# A nanobody against a Sporothrix stress-response A/B barrel protein, mutation by mutation

The target is a stress-response A/B barrel domain-containing protein from the fungus Sporothrix.

Target sequence: MTITHVVLLQFKDSADAEGLKAGLEQFLNLTQTCVHPTTQKPYVLSMQGGKDTSIEHFQNGHTHAFVAEFATVEDLEYYVKEDPVHQAFLRDTFPLVEKITTMNFESGKL

Starting nanobody, the first parent: QVQLQESGGGLVQAGGSLRLSCAASGNPDALRIAGWYRQAPGKEREFVAAILSYGTTIYADSVKGRFTISRDNAKNTVYLQMNSLKPEDTAVYYCASRNEGYWGQGTQVTVSS

Folding the sequences together gives this model.
């Protein structure tokens, strides 16, 4: 079973739209750029995401959502704690972020 | 229900130091992703520093090398050590929780020449 990692983001209203778009394209591209140090292979199985298009307006101020998948808890732990590509992405993006909400789950485990 | 309380602001001469504190209550994880921001009169609020979940720190170019952010998880508190202060550092400084989306009320820092 894979581990699903959900990220909801609220970006500040004054964020530069083109700079934000470029950073978020980098976020989607982490499936290609994040590699394990020992295997040198990509380990982020998928990344989906985009700008909120809710019609019910229950997004609680979040402007974007991203959903990633990992094969193991160990891969997720490396991604969040150590991966230098992910760390560089965080440094570039964080100044624009007002709120972050994350959740992890295995499908079907209730 | 998270509350953020800044302290440690005040008046200081240029070249001096101040240490700001931000204590969180209501949720022991409120400052897992935390930042400091500042707003000078007539200016937009600007980013100063952040500390992320696993200890990565980020600084605005204007304060890099002079300011240090740190966190004490046992006290649910984030600090901003401000050294070599300049008059342009004068602002209201705000603590923020980015994992909860809360702001403190701010603490005034005034740097005189």
């Amino acid at each position: 079973m894979t581990i699903t990692h959900v990220v909801l983001l609220q970006f500040k209203d004054s964020a530069d739209a083109e700079g934000l778009k470029a950073g978020l394209e980098q976020f989607l591209n982490l499936t290609q750029t994040c590699v394990h140090p020992t295997t040198q292979k990509p380990y982020v199985l998928s990344m989906q995401g985009g700008k909120d298009t809710s019609i019910e307006h229950f997004q609680n101020g979040h402007t974007h959502a991203f959903v990633a998948e990992f094969a193991t808890v160990e891969d997720l732990e490396y991604y969040v704690k150590e991966d230098p590509v992910h760390q560089a992405f965080l440094r570039d993006t964080f100044p624009l972020v007002e709120k972050i909400t994350t959740m992890n789950f295995e499908s079907g485990k209730l | 229900q998270v509350q953020l309380q800044e302290s440690g602001g005040g008046l200081v001469q240029a070249g001096g130091s101040l240490r700001l504190s931000c204590a969180a209550s209501g949720n022991p994880d409120a400052l897992r992703i935390a930042g400091w921001y500042r707003q000078a009169p007539g200016k937009e609020r600007e980013f100063v520093a952040a500390i992320l979940s696993y200890g990565t720190t980020i600084y605005a170019d204007s304060v890099k090398g002079r300011f240090t952010i740190s966190r004490d998880n046992a006290k649910n508190t984030v600090y901003l050590q401000m050294n070599s202060l300049k008059p342009e550092d004068t602002a209201v400084y705000y603590c923020a929780s980015r994992n909860e989306g809360y702001w403190g009320q701010g603490t005034q820092v005034t740097v005189s020449s």

Every structure here is a model, and every verdict on binding comes from computed interface scores, not from experiment.

## I58R with G101T

The first variant carries two mutations. In the parent, I58 in CDR2 packs against the target's R91 and F94, while G101 in CDR3 only grazes the target's E98 and K99. Predicted affinity decreases sharply, and the parent stays. The model no longer settles on a dependable pose, so no new contacts can be read. One likely factor is that R58 puts a positive charge beside the target's R91, though the pair does not separate the two mutations.

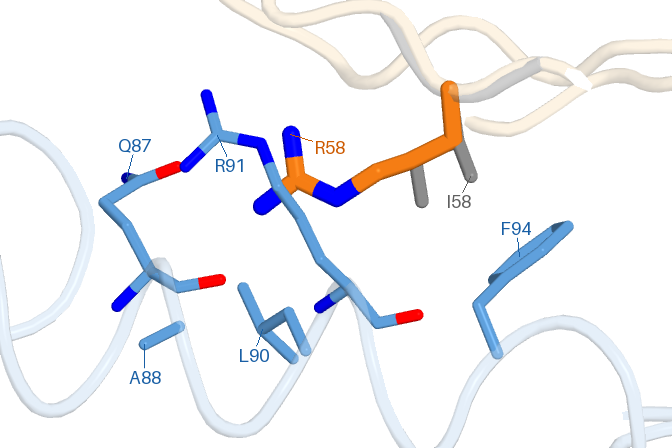
I58R, one of the variant's two mutations, laid onto the parent's pose near the target's R91 and F94, with the old side chain gray, the new one orange and the target's residues blue. Here and below, any dashes link polar atoms that lie close in one sampled model; the text counts only contacts that most of the models share.

## Y54N with I58V

Both mutations fall in CDR2. The parent's Y54 lies against the target's V80 and K81, and I58 covers R91 and F94. The calculation strongly disfavors this variant, and the parent is kept. Again the modelled pose is unreliable. Both new side chains are smaller, and N54 is also not aromatic, so lost packing is a plausible cause, but the share of each mutation is unknown.

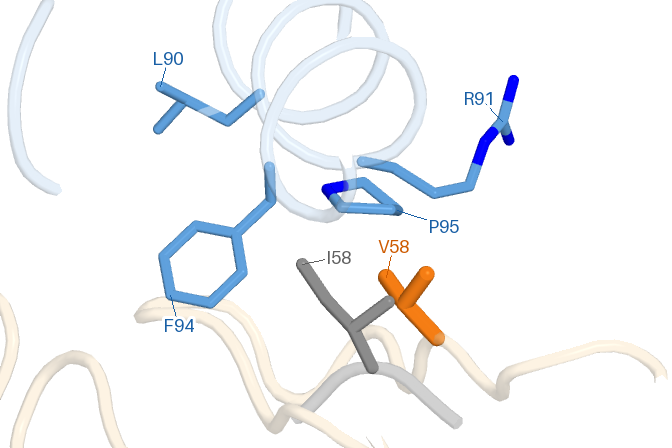
I58V, one of the variant's two mutations, near the target's L90, R91 and F94.

## Y54R with T56K

This variant changes Y54, which packs on the target's V80 and K81, and T56, whose side chain hydrogen-bonds to the target's Q87. Predicted affinity falls by a large margin, so the parent is unchanged. No trustworthy contacts emerge for R54 or K56. Two added positive charges near the target's K81 and R91 probably meet repulsion.

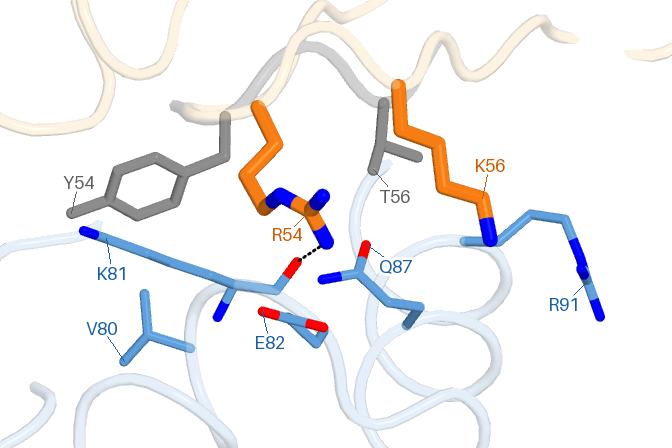
Y54R and T56K near the target's V80, K81, Q87 and R91.

## R98H

R98 sits in CDR3. It packs on the target's F94 and E98, its side chain hydrogen-bonds to the backbone of E98, and its own backbone pairs with that of the target's I100. With histidine instead, predicted affinity is essentially unchanged, and the parent stays. H98 keeps all of these contacts, and the binder's W103 gains a hydrogen bond to the target's E98. The preserved contacts probably account for the tie.

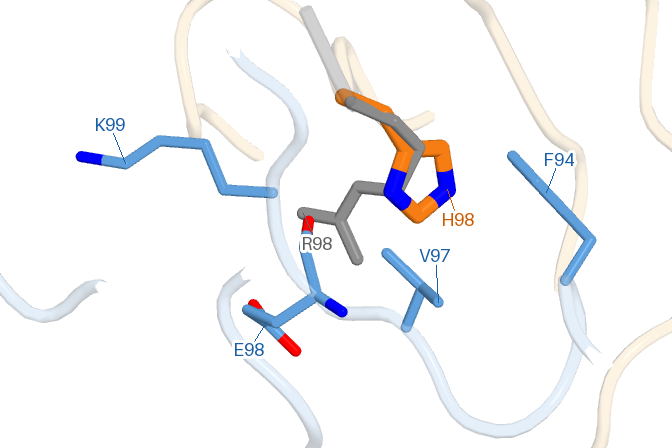
R98H near the target's F94, E98 and K99.

## G101A

G101 has no side chain to offer and merely brushes the target's E98 and K99. Adding a single methyl group leaves predicted affinity about where it was, so the parent is retained. A101 now packs on the target's K99, but such a small contact seems to add little.

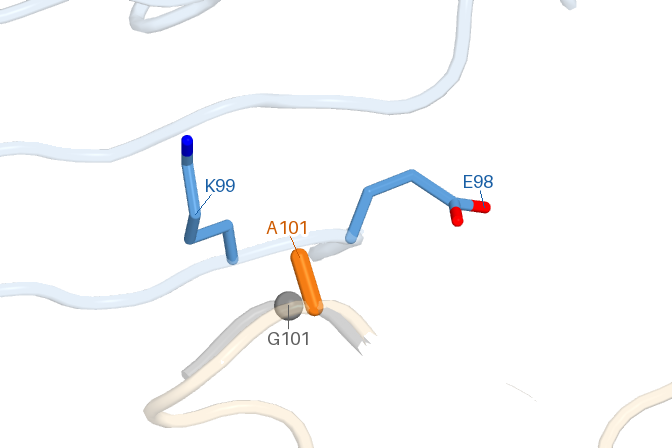
G101A near the target's E98 and K99.

## T56F

Here T56, with its hydrogen bond to the target's Q87, gives way to a large aromatic ring. The calculation favors the change: predicted affinity increases, and T56F is carried into the new parent. F56 packs on the target's Q87, L90 and R91. The wider hydrophobic surface likely outweighs the lost hydrogen bond.

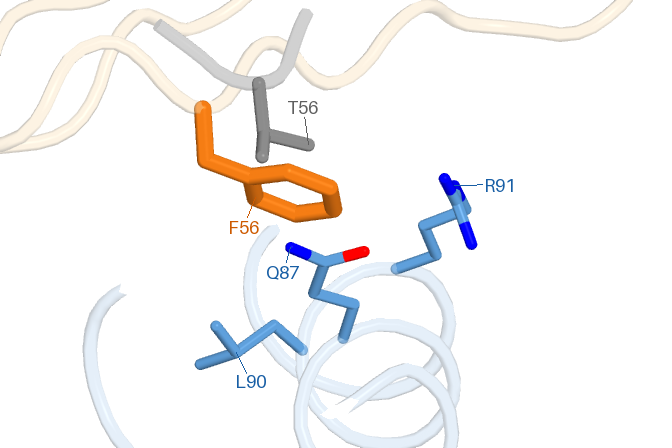
T56F near the target's Q87, L90 and R91.

## A50V

A50, in CDR2, packs its small side chain on the target's F94. Replacing it with valine is disfavored by the calculation, and the parent remains. V50 still touches F94, but the binder's F47 loses its own packing there. The added bulk may crowd a place that suits a small residue.

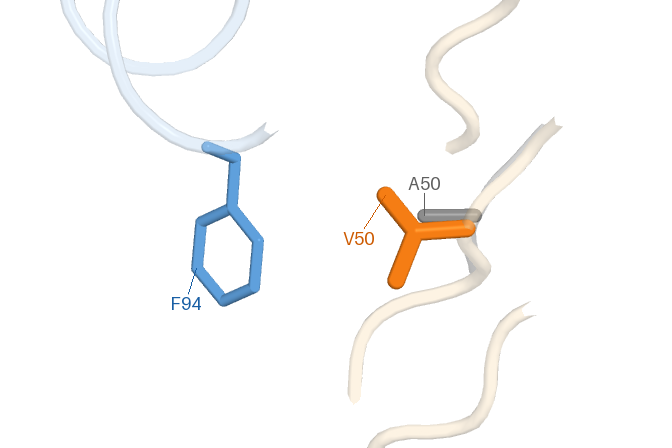
A50V near the target's F94.

## Y54F with I58Y

Y54 packs on the target's V80 and K81. In the current parent, I58 reaches L90 as well as R91 and F94. The variant removes a hydroxyl at 54 and adds an aromatic ring at 58. Predicted affinity drops steeply, and the parent holds. The modelled pose is not dependable, so the contacts cannot explain the size of the drop or assign it to either mutation.

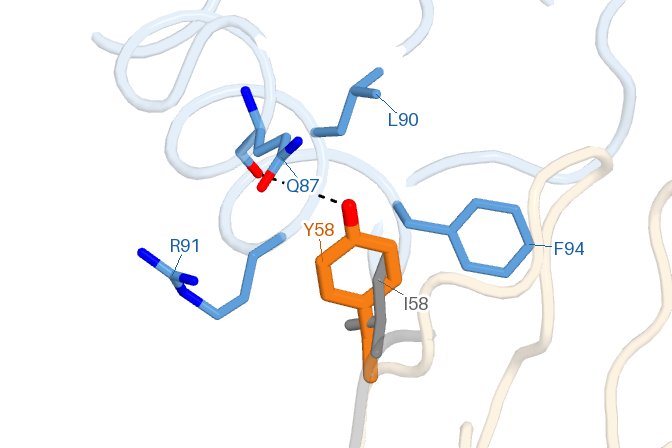
I58Y, one of the variant's two mutations, near the target's Q87, L90, R91 and F94.

## F56S with G101R

The parent's F56 covers the target's Q87, L90 and R91, and G101 barely meets E98 and K99. Together, these mutations bring a large decrease in predicted affinity, leaving the parent in place. S56 keeps only a hydrogen bond to Q87, while R101 packs on the target's Q10 and forms a salt bridge with its E98. That new charge pairing evidently does not make up for the rest, and the lost aromatic packing is a likely part of the cost.

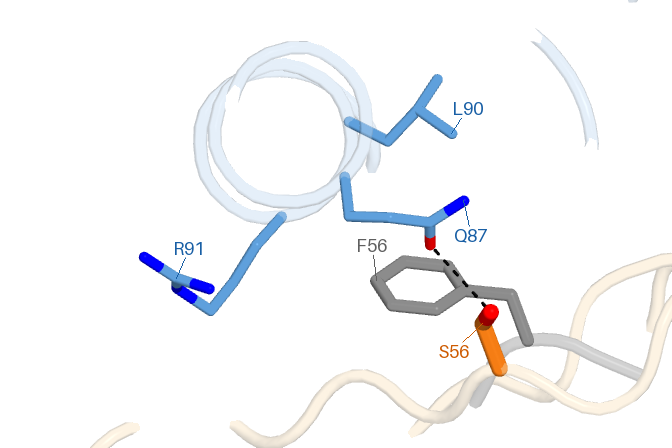
F56S, one of the variant's two mutations, near the target's Q87, L90 and R91.

## F56T with I58V

This variant trims two neighboring CDR2 contacts: F56 on the target's Q87, L90 and R91, and I58 on L90, R91 and F94. It is disfavored by the calculation, and the parent stays. T56 hydrogen-bonds to Q87 and packs on R91, while V58 touches only R91. Packing on L90 and F94 shrinks, which fits the result without dividing the blame.

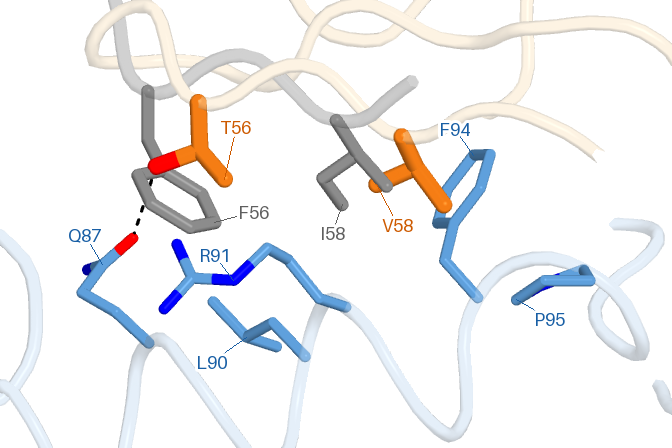
F56T and I58V near the target's Q87, L90, R91 and F94.

## Y54W with R98L

Y54 packs on the target's V80 and K81. R98 packs on F94 and E98, and in this parent it also has a salt bridge with E98. Predicted affinity increases, and both mutations enter the new parent. W54 extends to the target's L90. L98 keeps its packing and its backbone pairing with I100 but gives up the side chain's polar contacts. Y37's side chain gains a hydrogen bond to the backbone of the target's V97, W103 packs on E98, and F47 loses F94. The larger aromatic surface at 54 may help, but the pair leaves each contribution open.

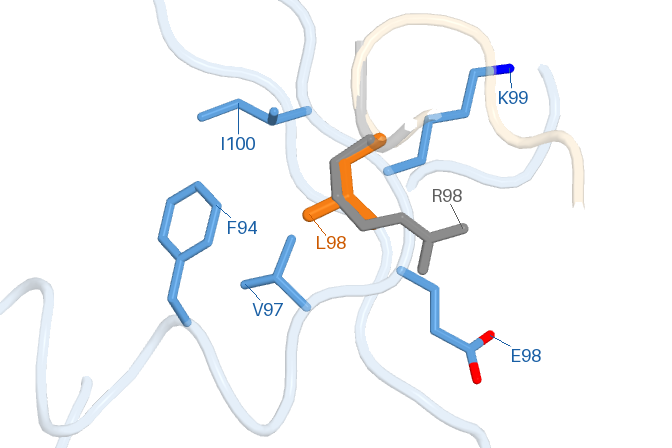
R98L, one of the variant's two mutations, near the target's F94, E98 and I100.

## L52F with F56I

L52, in CDR2, packs on the target's F94, and F56 on Q87, L90 and R91. Swapping in F52 and I56 lowers predicted affinity, so the parent is kept. F52 still packs on F94, but I56 retains only Q87, and W54 loses L90. The shrunken contact at 56 is a reasonable suspect, though not an isolated one.

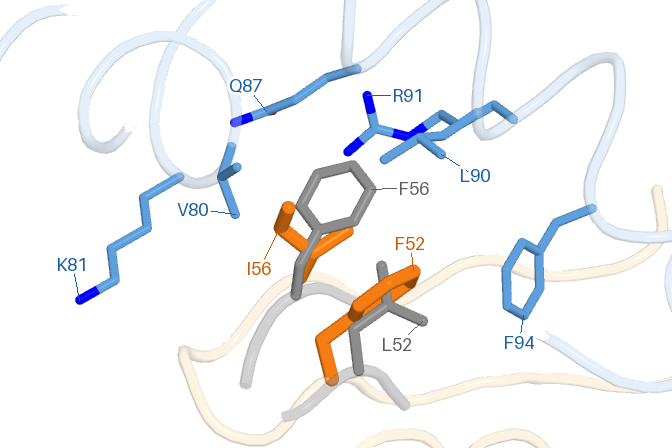
L52F and F56I near the target's Q87, L90, R91 and F94.

## W54Q with L98W

The parent's W54 packs on the target's V80, K81 and L90, and L98 on F94 and E98. This variant is heavily disfavored by the calculation, and the parent does not change. The model gives no reliable placement for either new side chain. Losing an aromatic at 54 and adding bulk at 98 could both contribute.

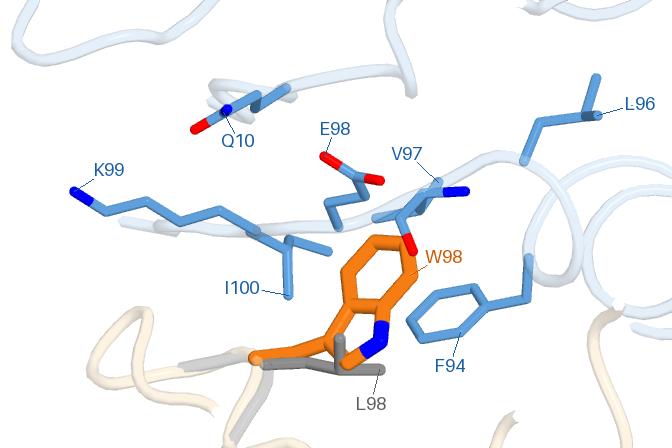
L98W, one of the variant's two mutations, laid onto the parent's pose near the target's F94, E98 and I100.

## L52H with G101F

L52 packs on the target's F94, and G101 just grazes E98 and K99. With both mutated, predicted affinity falls greatly, and the parent stands. H52 still packs on F94, and F101 gains K99 and I100. Meanwhile I33 loses I100, W54 loses L90, and L98 loses its backbone pairing with I100. A bulky ring at 101 may disturb its surroundings, but H52 could share the effect.

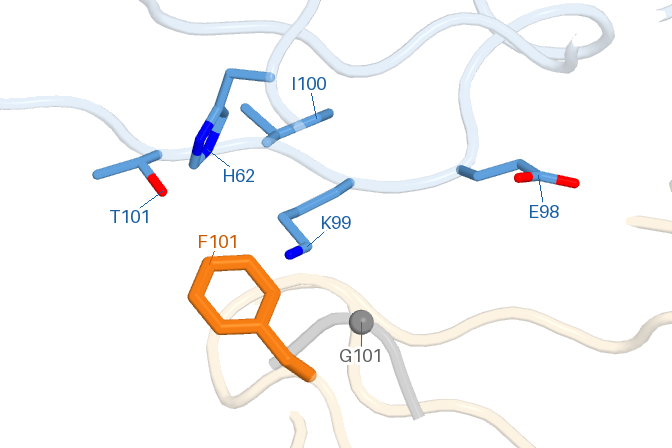
G101F, one of the variant's two mutations, near the target's E98, K99 and I100.

## R32N with I58T

R32, in CDR1, has no steady contact with the target, while I58 packs on L90, R91 and F94. Predicted affinity increases, and both mutations join the new parent. N32 also stays clear of the target, and T58 keeps R91 and F94 but not L90. Elsewhere, F47 regains F94, Y37's hydrogen bond moves from the backbone of V97 to that of F94, L52 loses F94, and W54 loses L90. With gains and losses mixed, the contacts do not clearly explain the improvement.

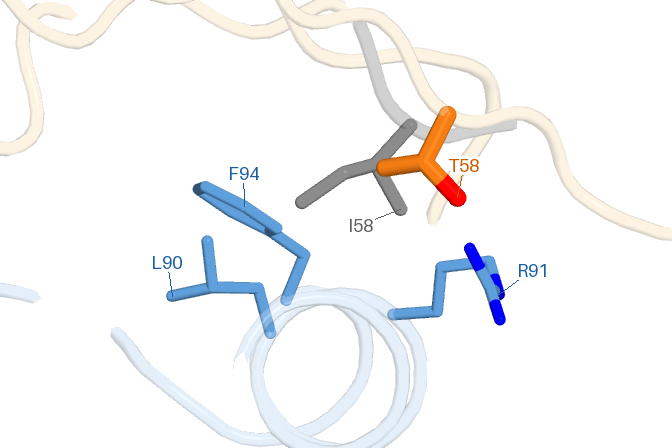
I58T, one of the variant's two mutations, near the target's L90, R91 and F94.

## W54Q

This mutation now appears alone, in a parent whose W54 packs on the target's V80 and K81. Predicted affinity decreases, and the parent is retained. Q54 only skims those two residues, although L52 regains packing on F94. Glutamine lacks the broad aromatic surface of tryptophan, which likely matters here.

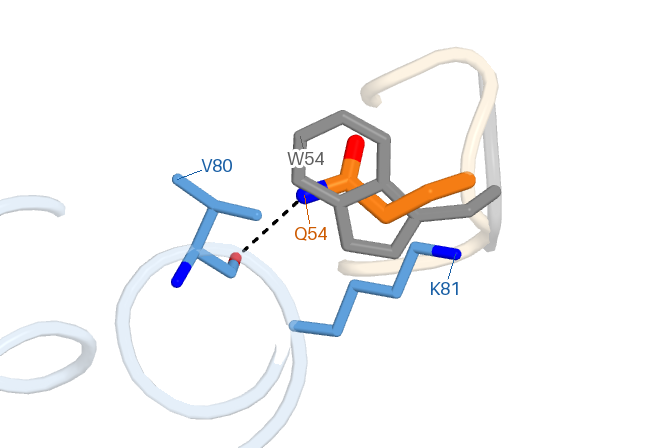
W54Q near the target's V80 and K81.

## W54S with T58M

W54 packs on the target's V80 and K81, and T58 on R91 and F94. The calculation disfavors the double change, so the parent persists. S54 has no steady contact with the target. M58 adds L90, L52 regains F94, and Y37 gains a hydrogen bond to the backbone of V97. These gains do not offset the whole, and the loss of tryptophan's packing is the likeliest cost.

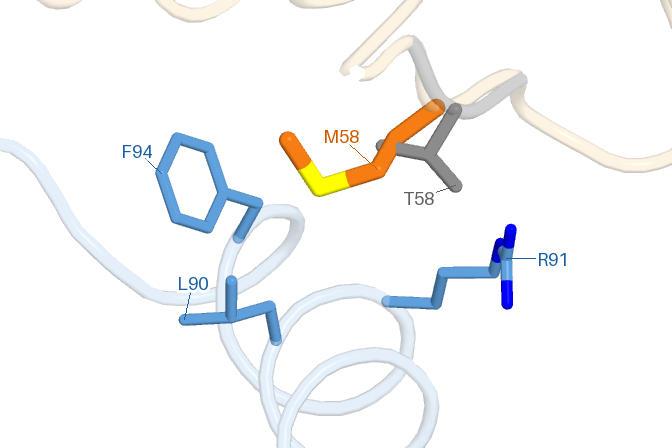
T58M, one of the variant's two mutations, near the target's L90, R91 and F94.

## F56L with G101Y

F56 covers the target's Q87, L90 and R91, and G101 barely touches E98 and K99. Predicted affinity declines markedly, and the parent remains. L56 keeps only L90. Y101 packs on K99 and hydrogen-bonds to the target's T101, but the whole pose shifts and Y37 loses its hydrogen bond to the backbone of F94. Less packing at 56 and more bulk at 101 are both possible causes.

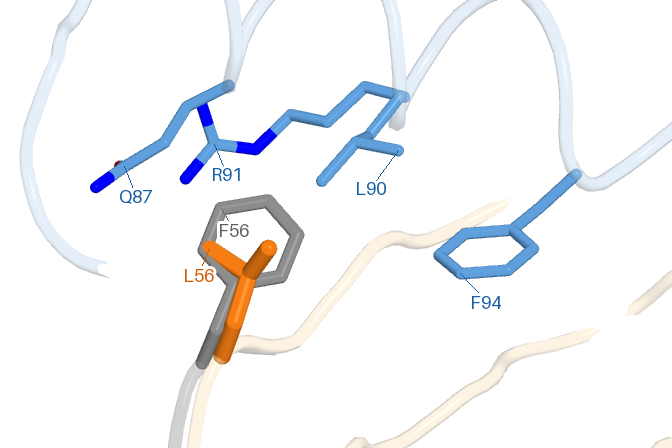
F56L, one of the variant's two mutations, near the target's Q87, L90 and R91.

## T58Y

T58 packs on the target's R91 and F94. Changing it to tyrosine makes no real difference to predicted affinity, and the parent stays. Y58 reaches Q87 and L90 as well, while F56 gains K81 but loses L90. The partial exchange of contacts may explain the balance.

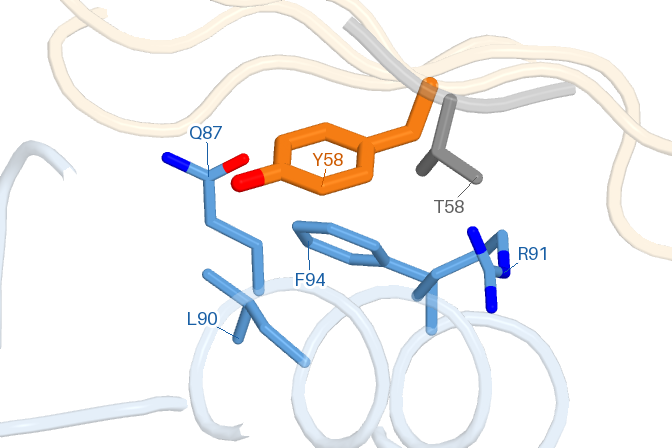
T58Y near the target's Q87, L90, R91 and F94.

## The final design

The best design is the last parent, which carries R32N, Y54W, T56F, I58T and R98L. Its predicted affinity is far higher than that of the starting nanobody.

Final sequence: QVQLQESGGGLVQAGGSLRLSCAASGNPDALNIAGWYRQAPGKEREFVAAILSWGFTTYADSVKGRFTISRDNAKNTVYLQMNSLKPEDTAVYYCASLNEGYWGQGTQVTVSS

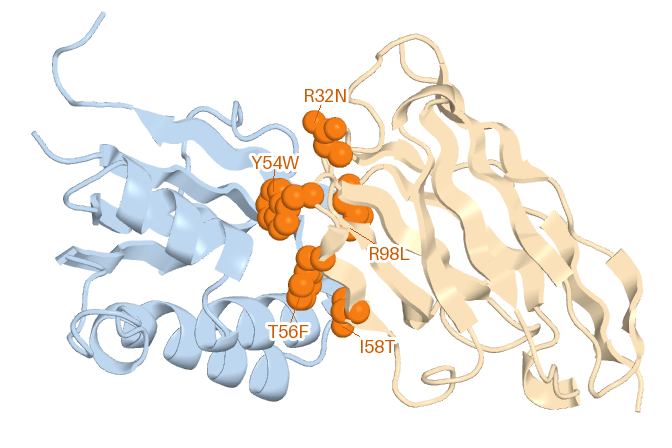
The whole modelled complex, with the target pale blue, the binder pale orange and the side chains that differ from the start shown as orange spheres.

## What this target wants from a binder

The predictions favor a largely hydrophobic binder surface centered on the target's F94, with aromatic side chains reaching toward V80, K81, Q87, L90 and R91.

Position 56 gives the clearest lesson. Phenylalanine beats threonine on its own, and every variant that replaces it with serine, threonine, isoleucine or leucine does worse, though always alongside a second mutation. Position 54 favors tryptophan: glutamine alone lowers predicted affinity, and serine does so in a pair. The step from tyrosine to tryptophan was never isolated.

Position 50 favors a small residue, since alanine outscores valine. Position 58 is more tolerant, with threonine and tyrosine about equal. Arginine there appears only in a strongly disfavored pair, so added positive charge near R91 is best treated with caution.

At position 98, arginine and histidine tie, and leucine works in a favored pair, so the polar contacts to E98 do not look essential. Tryptophan there is doubtful. Position 101 accepts glycine or alanine, while threonine, arginine, phenylalanine and tyrosine all occur in strongly disfavored pairs, which makes larger residues a risk but not a proven fault.

I33 and F47 pack on F94 in the final model, and Y37 hydrogen-bonds to its backbone. None of the three was mutated, so keeping them is the cautious choice.